# Shaping a minibinder against a nucleotidyltransferase domain

The target was a polymerase beta nucleotidyltransferase domain-containing protein from Betaproteobacteria, and the sequence used may represent a single domain of it.

Target sequence: MIDDGLFDAIKRLREWAQARPHVRRLWVYGSRLKGVQRTDSDIDIAMEIDPVGNDETARDSWGCHRTEWETEMTALVPYEVHLQDYDLTNPTSRVVTYIGCCAALVYQRDDVAGG

The site combined helix, strand and loop. It included much of the target's stretch from Tyr86 to Leu105, together with Ile2, Arg25, Trp27, Leu33 and Lys34.

The binder was a helical miniprotein of 94 residues, which began as: SIAGLFLKFLALQRDQKNAESIATLDQIIAEIRKSKMSEKDKSETIYHLEEIKANAQKIGAIKQSLENFKEIMAHKSKIHDHYEKAIKIVVAAQ

The predicted pose of the binder on its target:
Amino acid sequence: MIDDGLFDAIKRLREWAQARPHVRRLWVYGSRLKGVQRTDSDIDIAMEIDPVGNDETARDSWGCHRTEWETEMTALVPYEVHLQDYDLTNPTSRVVTYIGCCAALVYQRDDVAGG
Amino acid sequence: SIAGLFLKFLALQRDQKNAESIATLDQIIAEIRKSKMSEKDKSETIYHLEEIKANAQKIGAIKQSLENFKEIMAHKSKIHDHYEKAIKIVVAAQ
């Protein structure tokens, strides 16, 4: 059974993402996927985005907004959110390999094709 | 190409298309066997890919849901080093 606190946190993060058209996907990964031997104070979240507004690239949007997004998400949950950018164009990144093998998809925008 | 098939595999895993991702792994393994990679690199890469495939088959037998999140998490966490090693070898071979 999923811990009720984690389940509630995931629901709140889904609502945060649903309000933001640039968010394509969210995943939970890291210590939450390895099992809990002690109370954790943080949660690792990966996010895939479209560029925000008139930004040329998703990388530009991350540079402008990462701290704001992390702060907003942390305010919604009883954990410190560590937010990571997902970028499939860098297939050797630890985030891409974790998402490929070691993460749970918790939000996907309705118009995102499943491939 | 092998690199192209790996990108397809990673995209299918991102999209939680488990059966298609397993089929793509079989294609990658077949292409590695036919390639000019050294026999050592072939053996090491195929070993890691077979571990990834076995793990994906175990996860495919588990209903994908938030209720099974912890069980899925335990299986996925064991395989990260295999993904890293296989991807790095394949990228270096291109």

All structures and binding effects described here were predicted by computer, and none was measured at the bench. At each step, a script made one or more substitutions in the template, meaning the best design so far. Substituted positions always belong to the binder.

## Along the binder's helix 4

The first step changed Lys17 to Glu in a loop, and Glu67 to Gln, Tyr83 to Phe and Glu84 to Lys in helix 4. The variant ranked lower and was dropped. Two charges had been reversed and another removed, but neither design could be placed reliably on the target, so no contact explained the decline.

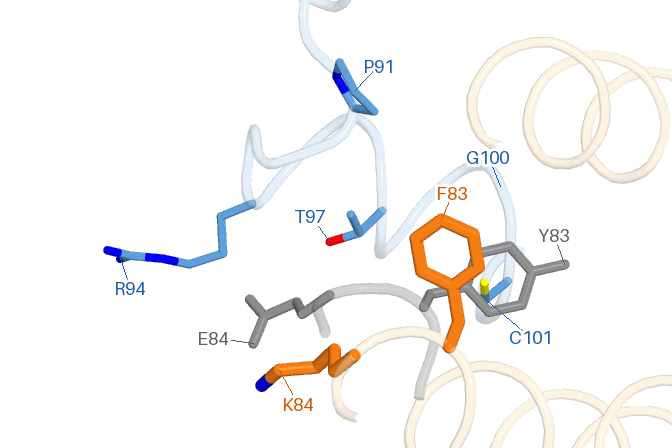
Tyr83 to Phe and Glu84 to Lys near target Pro91, Arg94 and Thr97, with old side chains gray, new ones orange and target residues blue. Throughout, dashed lines are the polar contacts of just the one model drawn; the discussion ignores those that don't recur across predictions.

Step 2 paired Asp15 to Ser in helix 1 with His80 to Tyr in helix 4, and the calculation disfavored it. An acid was gone and a ring had grown, but the binder's placement remained too uncertain to suggest a cause.

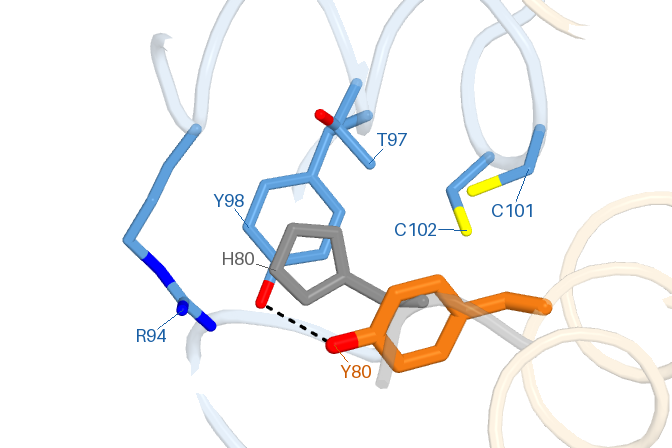
His80 to Tyr, with target Thr97, Tyr98 and Cys101.

In step 3, Ile79 to Leu left predicted binding essentially unchanged. This only moved a branch in a hydrophobic side chain of helix 4, and still no dependable arrangement emerged. The starting design remained the template.

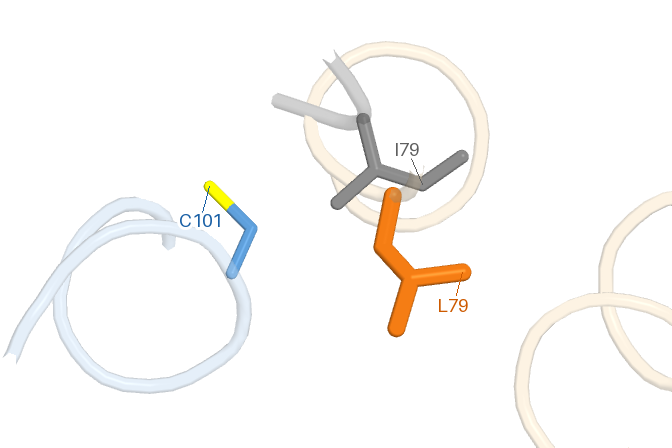
Ile79 to Leu, beside target Cys101.

Step 4 changed Met73 to Phe, also in helix 4, and was predicted to strengthen binding. The binder now took up a defined position, with the new ring against target Ile2, Val28 and Leu33. A rigid aromatic side chain probably filled this hydrophobic patch better than flexible methionine had. The variant became the template.

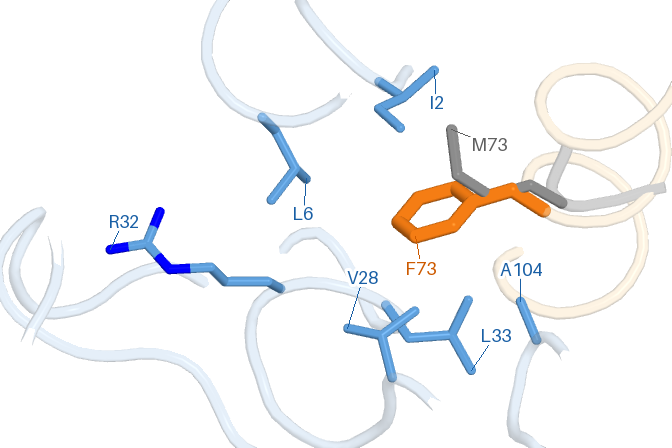
Met73 to Phe among target Ile2, Val28 and Leu33, with the two binders overlaid.

## Helices 1 and 4, facing target Pro91 to Cys102

Step 5, Ala3 to Leu in helix 1, was predicted to weaken binding and was set aside. Neither side chain made lasting contact with the target, so the interface offered no explanation.

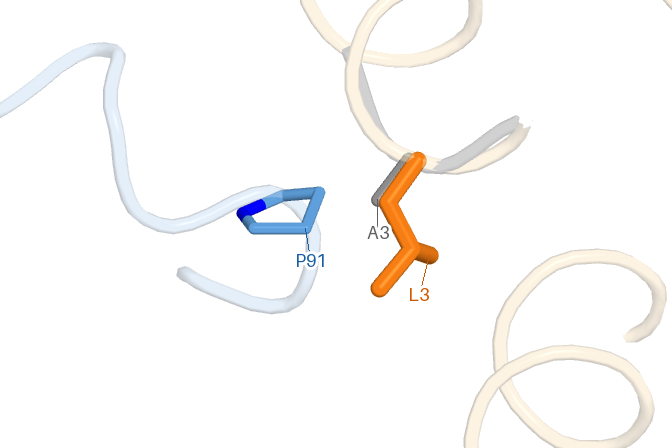
Ala3 to Leu near target Pro91, with the two binders overlaid.

Step 6 combined Gln16 to Thr in a loop with Ser77 to Trp, His80 to Lys and Glu84 to Trp in helix 4. Predicted binding was sharply reduced. In the template, binder Ser77 had hydrogen-bonded to the backbone of target Leu33, and binder His80 had rested against target Lys34, Tyr98 and Cys102. The other two positions had only grazed the surface. The variant could no longer be placed reliably, perhaps because of the bulk at 77 or the positive charge beside target Lys34.

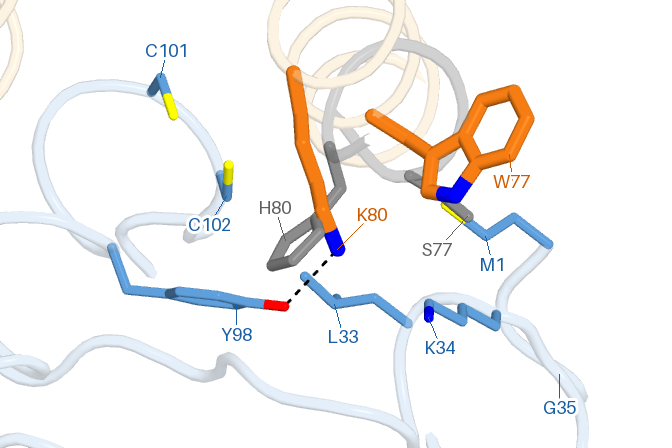
His80 to Lys and Ser77 to Trp, with target Leu33, Lys34 and Tyr98.

His80 to Tyr and Glu84 to Trp made up step 7, which ranked lower. Binder Tyr80 gave up target Lys34 and added Thr97 and Cys101, while binder Trp84 reached target Thr92 and Thr97. Further up the helix, however, binder Leu66 lost target Phe7, and binder Phe69 lost target Ile2 and Ala104. The larger rings may have gained local contact by shifting the rest of the helix.

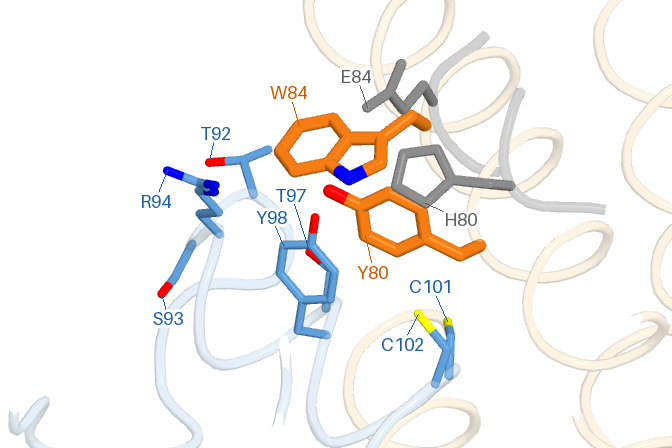
His80 to Tyr and Glu84 to Trp on overlaid binders, with target Thr92, Thr97 and Tyr98.

Step 8 changed Leu7 to Phe in helix 1 and Ile87 to Leu in helix 4, and was predicted to be highly damaging. Binder Leu7 had lain against target Pro91, whereas binder Ile87 had had no consistent partner. The variant's placement became uncertain. A poor fit of the ring at 7 was plausible, though that substitution was not tested alone.

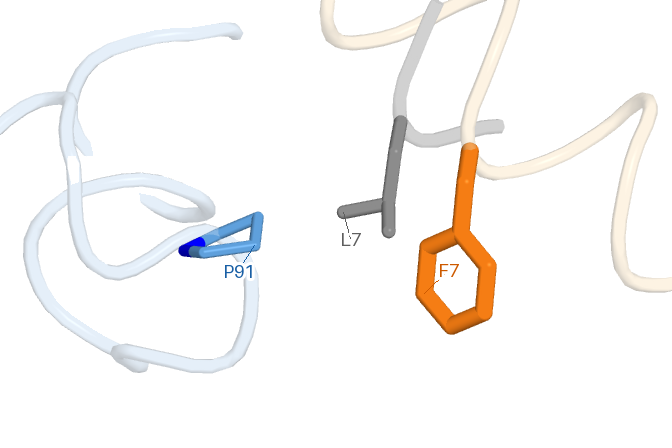
Leu7 to Phe, beside target Pro91.

Step 9 brought Gln64 to Met in a loop, with Leu66 to Asp, His80 to Trp and Tyr83 to Phe. The calculation strongly disfavored it. Binder Gln64 had only brushed target Leu105, but binder Leu66 had met target Phe7 and Lys11, and binder Tyr83 had met target Cys101. With these and the His80 contacts all disturbed at once, no trustworthy complex remained and no single cause stood out.

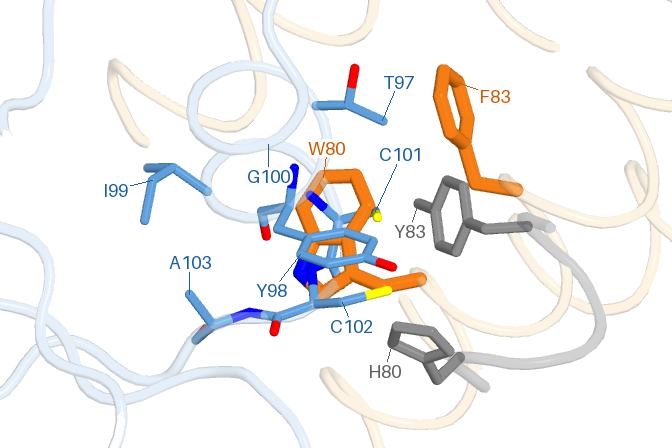
His80 to Trp and Tyr83 to Phe on overlaid binders, with target Tyr98, Cys101 and Cys102.

In step 10, Arg14 to Lys in helix 1 accompanied Leu66 to Ala, Ile79 to Leu and Tyr83 to Phe, and the design ranked far lower. Although close to the like charge of target Arg25, binder Arg14 had hydrogen-bonded to target Tyr86 and lain against it and Leu88. Shortening the side chains at 14 and 66 may have removed useful contact, but the variant's position was too uncertain to tell. The template was still that of step 4.

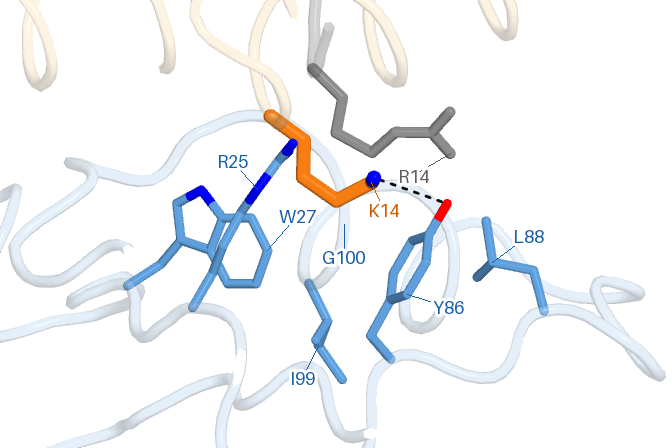
Arg14 to Lys, with target Arg25, Trp27, Tyr86 and Leu88.

## Around target Ile2, Lys34 and Cys101

Step 11 changed Gln13 to Arg in helix 1, and Leu66 to Glu, Phe69 to Tyr and Ile79 to Met in helix 4. Predicted binding was greatly improved, and all four entered the template. Binder Arg13 settled against target Gly100, which glutamine had only skimmed. Binder Glu66 gave up leucine's contacts, and binder Tyr69 kept target Ile2 and Phe7 while losing Ile10, Ala104 and Val106. Binder Met79, like isoleucine, hardly reached target Cys101.

Elsewhere, binder Phe6, Leu10 and Phe73 gained target Pro91, Val96 and Ala103, respectively, while binder His80 lost target Cys102. This suggested that the binder had reseated with helix 1 more engaged, although the step could not show which substitution was responsible.

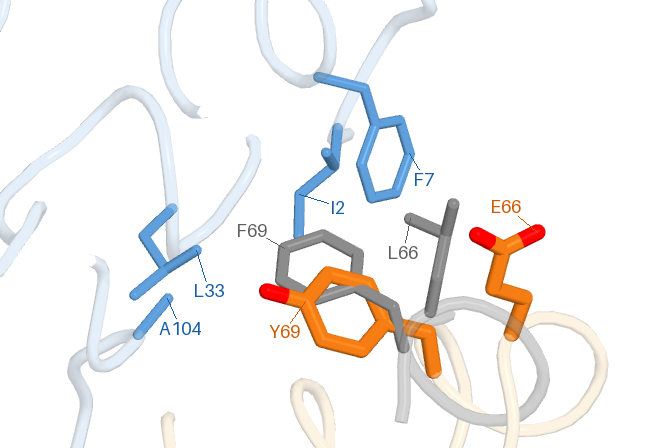
Phe69 to Tyr and Leu66 to Glu on overlaid binders, with target Ile2, Phe7, Leu33 and Ala104.

Tyr83 to Trp, in step 12, was predicted to be tolerated, without a gain, and was not kept. Both rings lay against target Thr97 and Cys101, but only tyrosine hydrogen-bonded to the backbone of target Pro91. Either that bond mattered little or the larger ring made up for it.

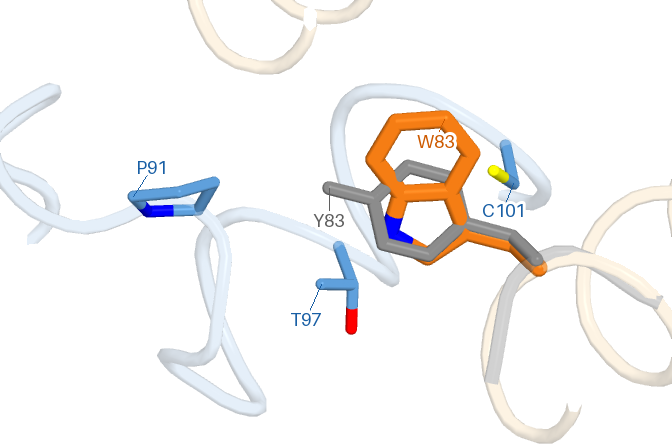
Tyr83 to Trp, with target Pro91, Thr97 and Cys101.

Step 13 joined Ala3 to Leu with Ser77 to Ala, a pair predicted to be advantageous and carried forward. Binder Leu3 made fuller contact with target Pro91 as binder Phe6 lost it. Binder Ala77 sat against target Lys34, which serine had only brushed, and a methyl group may have suited the lysine's hydrocarbon stem. Since Leu3 alone had ranked lower on an earlier template, the gain could have come from Ala77, from leucine's new surroundings, or from both.

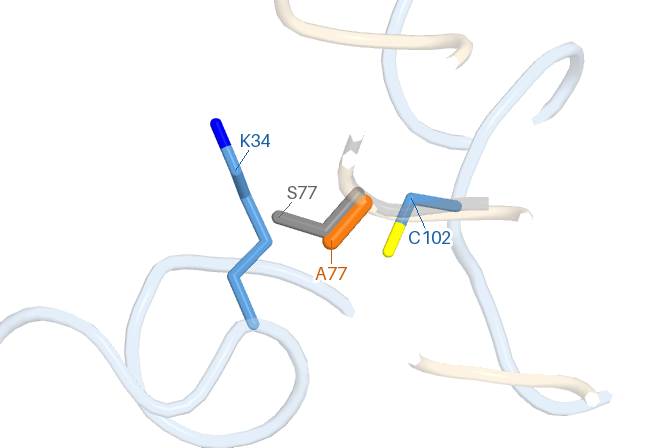
Ser77 to Ala, with target Lys34 and Cys102.

Step 14 returned Tyr69 to Phe and ranked about level, so tyrosine stayed. In this template tyrosine touched only target Ile2, while phenylalanine also reached Phe7, Leu33 and Ala104, and binder His80 regained target Cys102. Broader contact thus did not guarantee a better prediction.

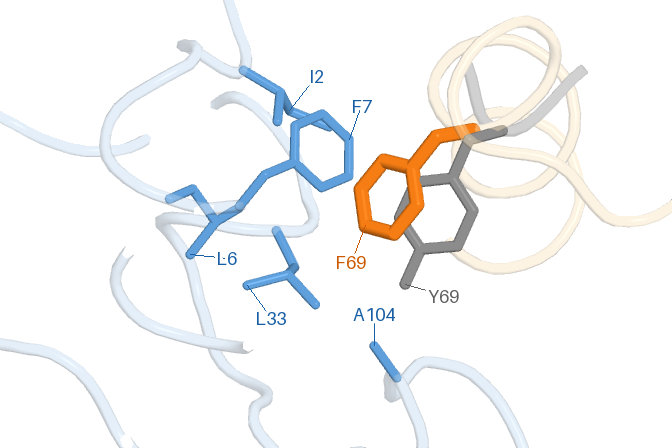
Tyr69 to Phe, with target Ile2, Phe7, Leu33 and Ala104.

## Around target Trp27, Gly100 and Ala104

Step 15 changed Leu10 to Val and Arg14 to Lys, both in helix 1, and predicted binding was reduced. Valine kept target Val96 but exchanged Pro91 and Thr97 for Leu88 and Gly100. Lysine preserved arginine's packing against target Arg25, Trp27, Tyr86 and Ile99, adding a salt bridge to Glu48 and a backbone hydrogen bond with Arg25. New hydrogen bonds also appeared elsewhere, so the contacts did not readily explain the loss. Valine's shorter reach and weaker preference for helices may have contributed.

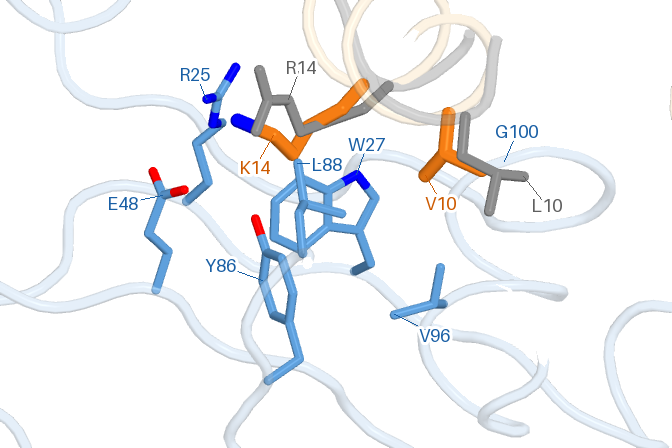
Arg14 to Lys and Leu10 to Val, with target Arg25, Trp27, Glu48 and Val96.

Step 16 combined Leu7 to Phe, Phe73 to Trp, Lys76 to Ser and Ile87 to Ser, and was disfavored by the calculation. Binder Leu7 had spanned target Leu88 through Pro91, whereas phenylalanine touched only Pro91. Binder Ser76 stayed against target Cys102 but lacked lysine's hydrogen bond to the Ala103 backbone, and binder Ser87 lost an already faint contact. Binder Trp73 reached target Ile2, Leu6, Phe7 and Ile10 while leaving Cys102 and Ala103. Binder Leu3 and Leu10 also lost target Pro91, so losses along the target's loops may have outweighed the tryptophan's gains.

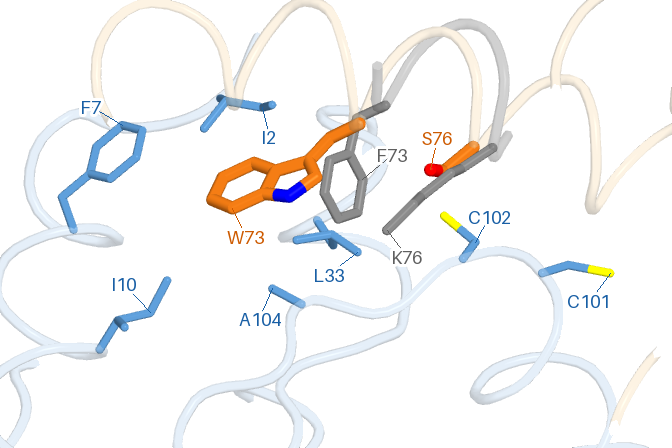
Phe73 to Trp and Lys76 to Ser, with target Ile2, Phe7, Leu33 and Cys102.

Step 17 reverted Arg13 to Gln and was predicted to weaken binding. Both side chains lay against target Gly100, and the variant even gained hydrogen bonds from binder Arg14 to target Tyr86 and between the backbones of binder Asp15 and target Gly115. The contacts left the result unexplained, but this lone substitution indicated that arginine itself contributed, and it was retained.

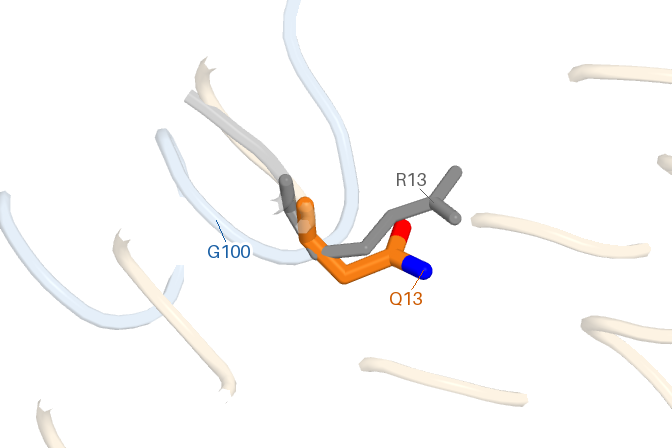
Arg13 to Gln, beside target Gly100.

## The interface as a whole

The best design was the template from step 13, which ranked far above the start and had a confidently predicted interface. It carried Ala3 to Leu, Gln13 to Arg, Leu66 to Glu, Phe69 to Tyr, Met73 to Phe, Ser77 to Ala and Ile79 to Met.

Its sequence was: SILGLFLKFLALRRDQKNAESIATLDQIIAEIRKSKMSEKDKSETIYHLEEIKANAQKIGAIKQSEENYKEIFAHKAKMHDHYEKAIKIVVAAQ

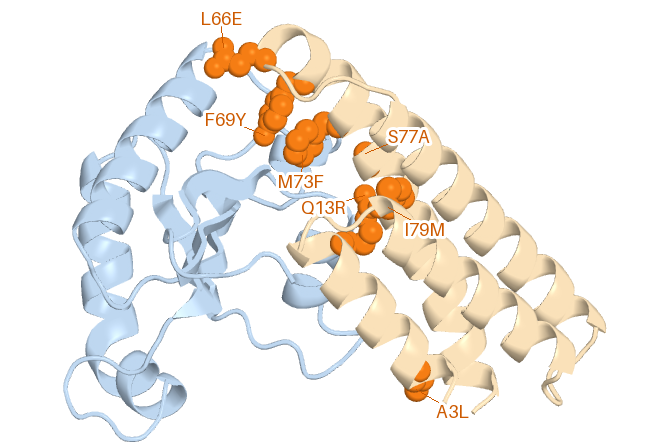
The whole complex, with the target pale blue, the binder pale orange and side chains that differ from the start as orange spheres.

The predictions favored a binder that presented two helices. On helix 1, leucines at 3, 7 and 10 gathered around target Pro91, and arginine was preferred to glutamine at 13, over target Gly100. Binder Arg14 lay against target Trp27 and Tyr86, while binder Asp15 formed a salt bridge with target Arg25.

On helix 4, the clearest preference was phenylalanine at 73, against target Leu33 and Cys102 to Ala104. Binder Lys76 reached the backbone of target Ala103, and the binder's small Ala77, hydrogen-bonding His80 and acidic Asp81 surrounded target Lys34. Position 69 accepted tyrosine or phenylalanine, and position 83 tyrosine or tryptophan.

The predictions argued against phenylalanine at 7, shorter side chains at 10, 14 or 76, tryptophan at 73, 77 or 84, and replacing His80, although each of these was tried only in combination. Overall, they favored moderately sized hydrophobic side chains with both helices engaged, and extra bulk or contact alone was no dependable route to stronger predicted binding.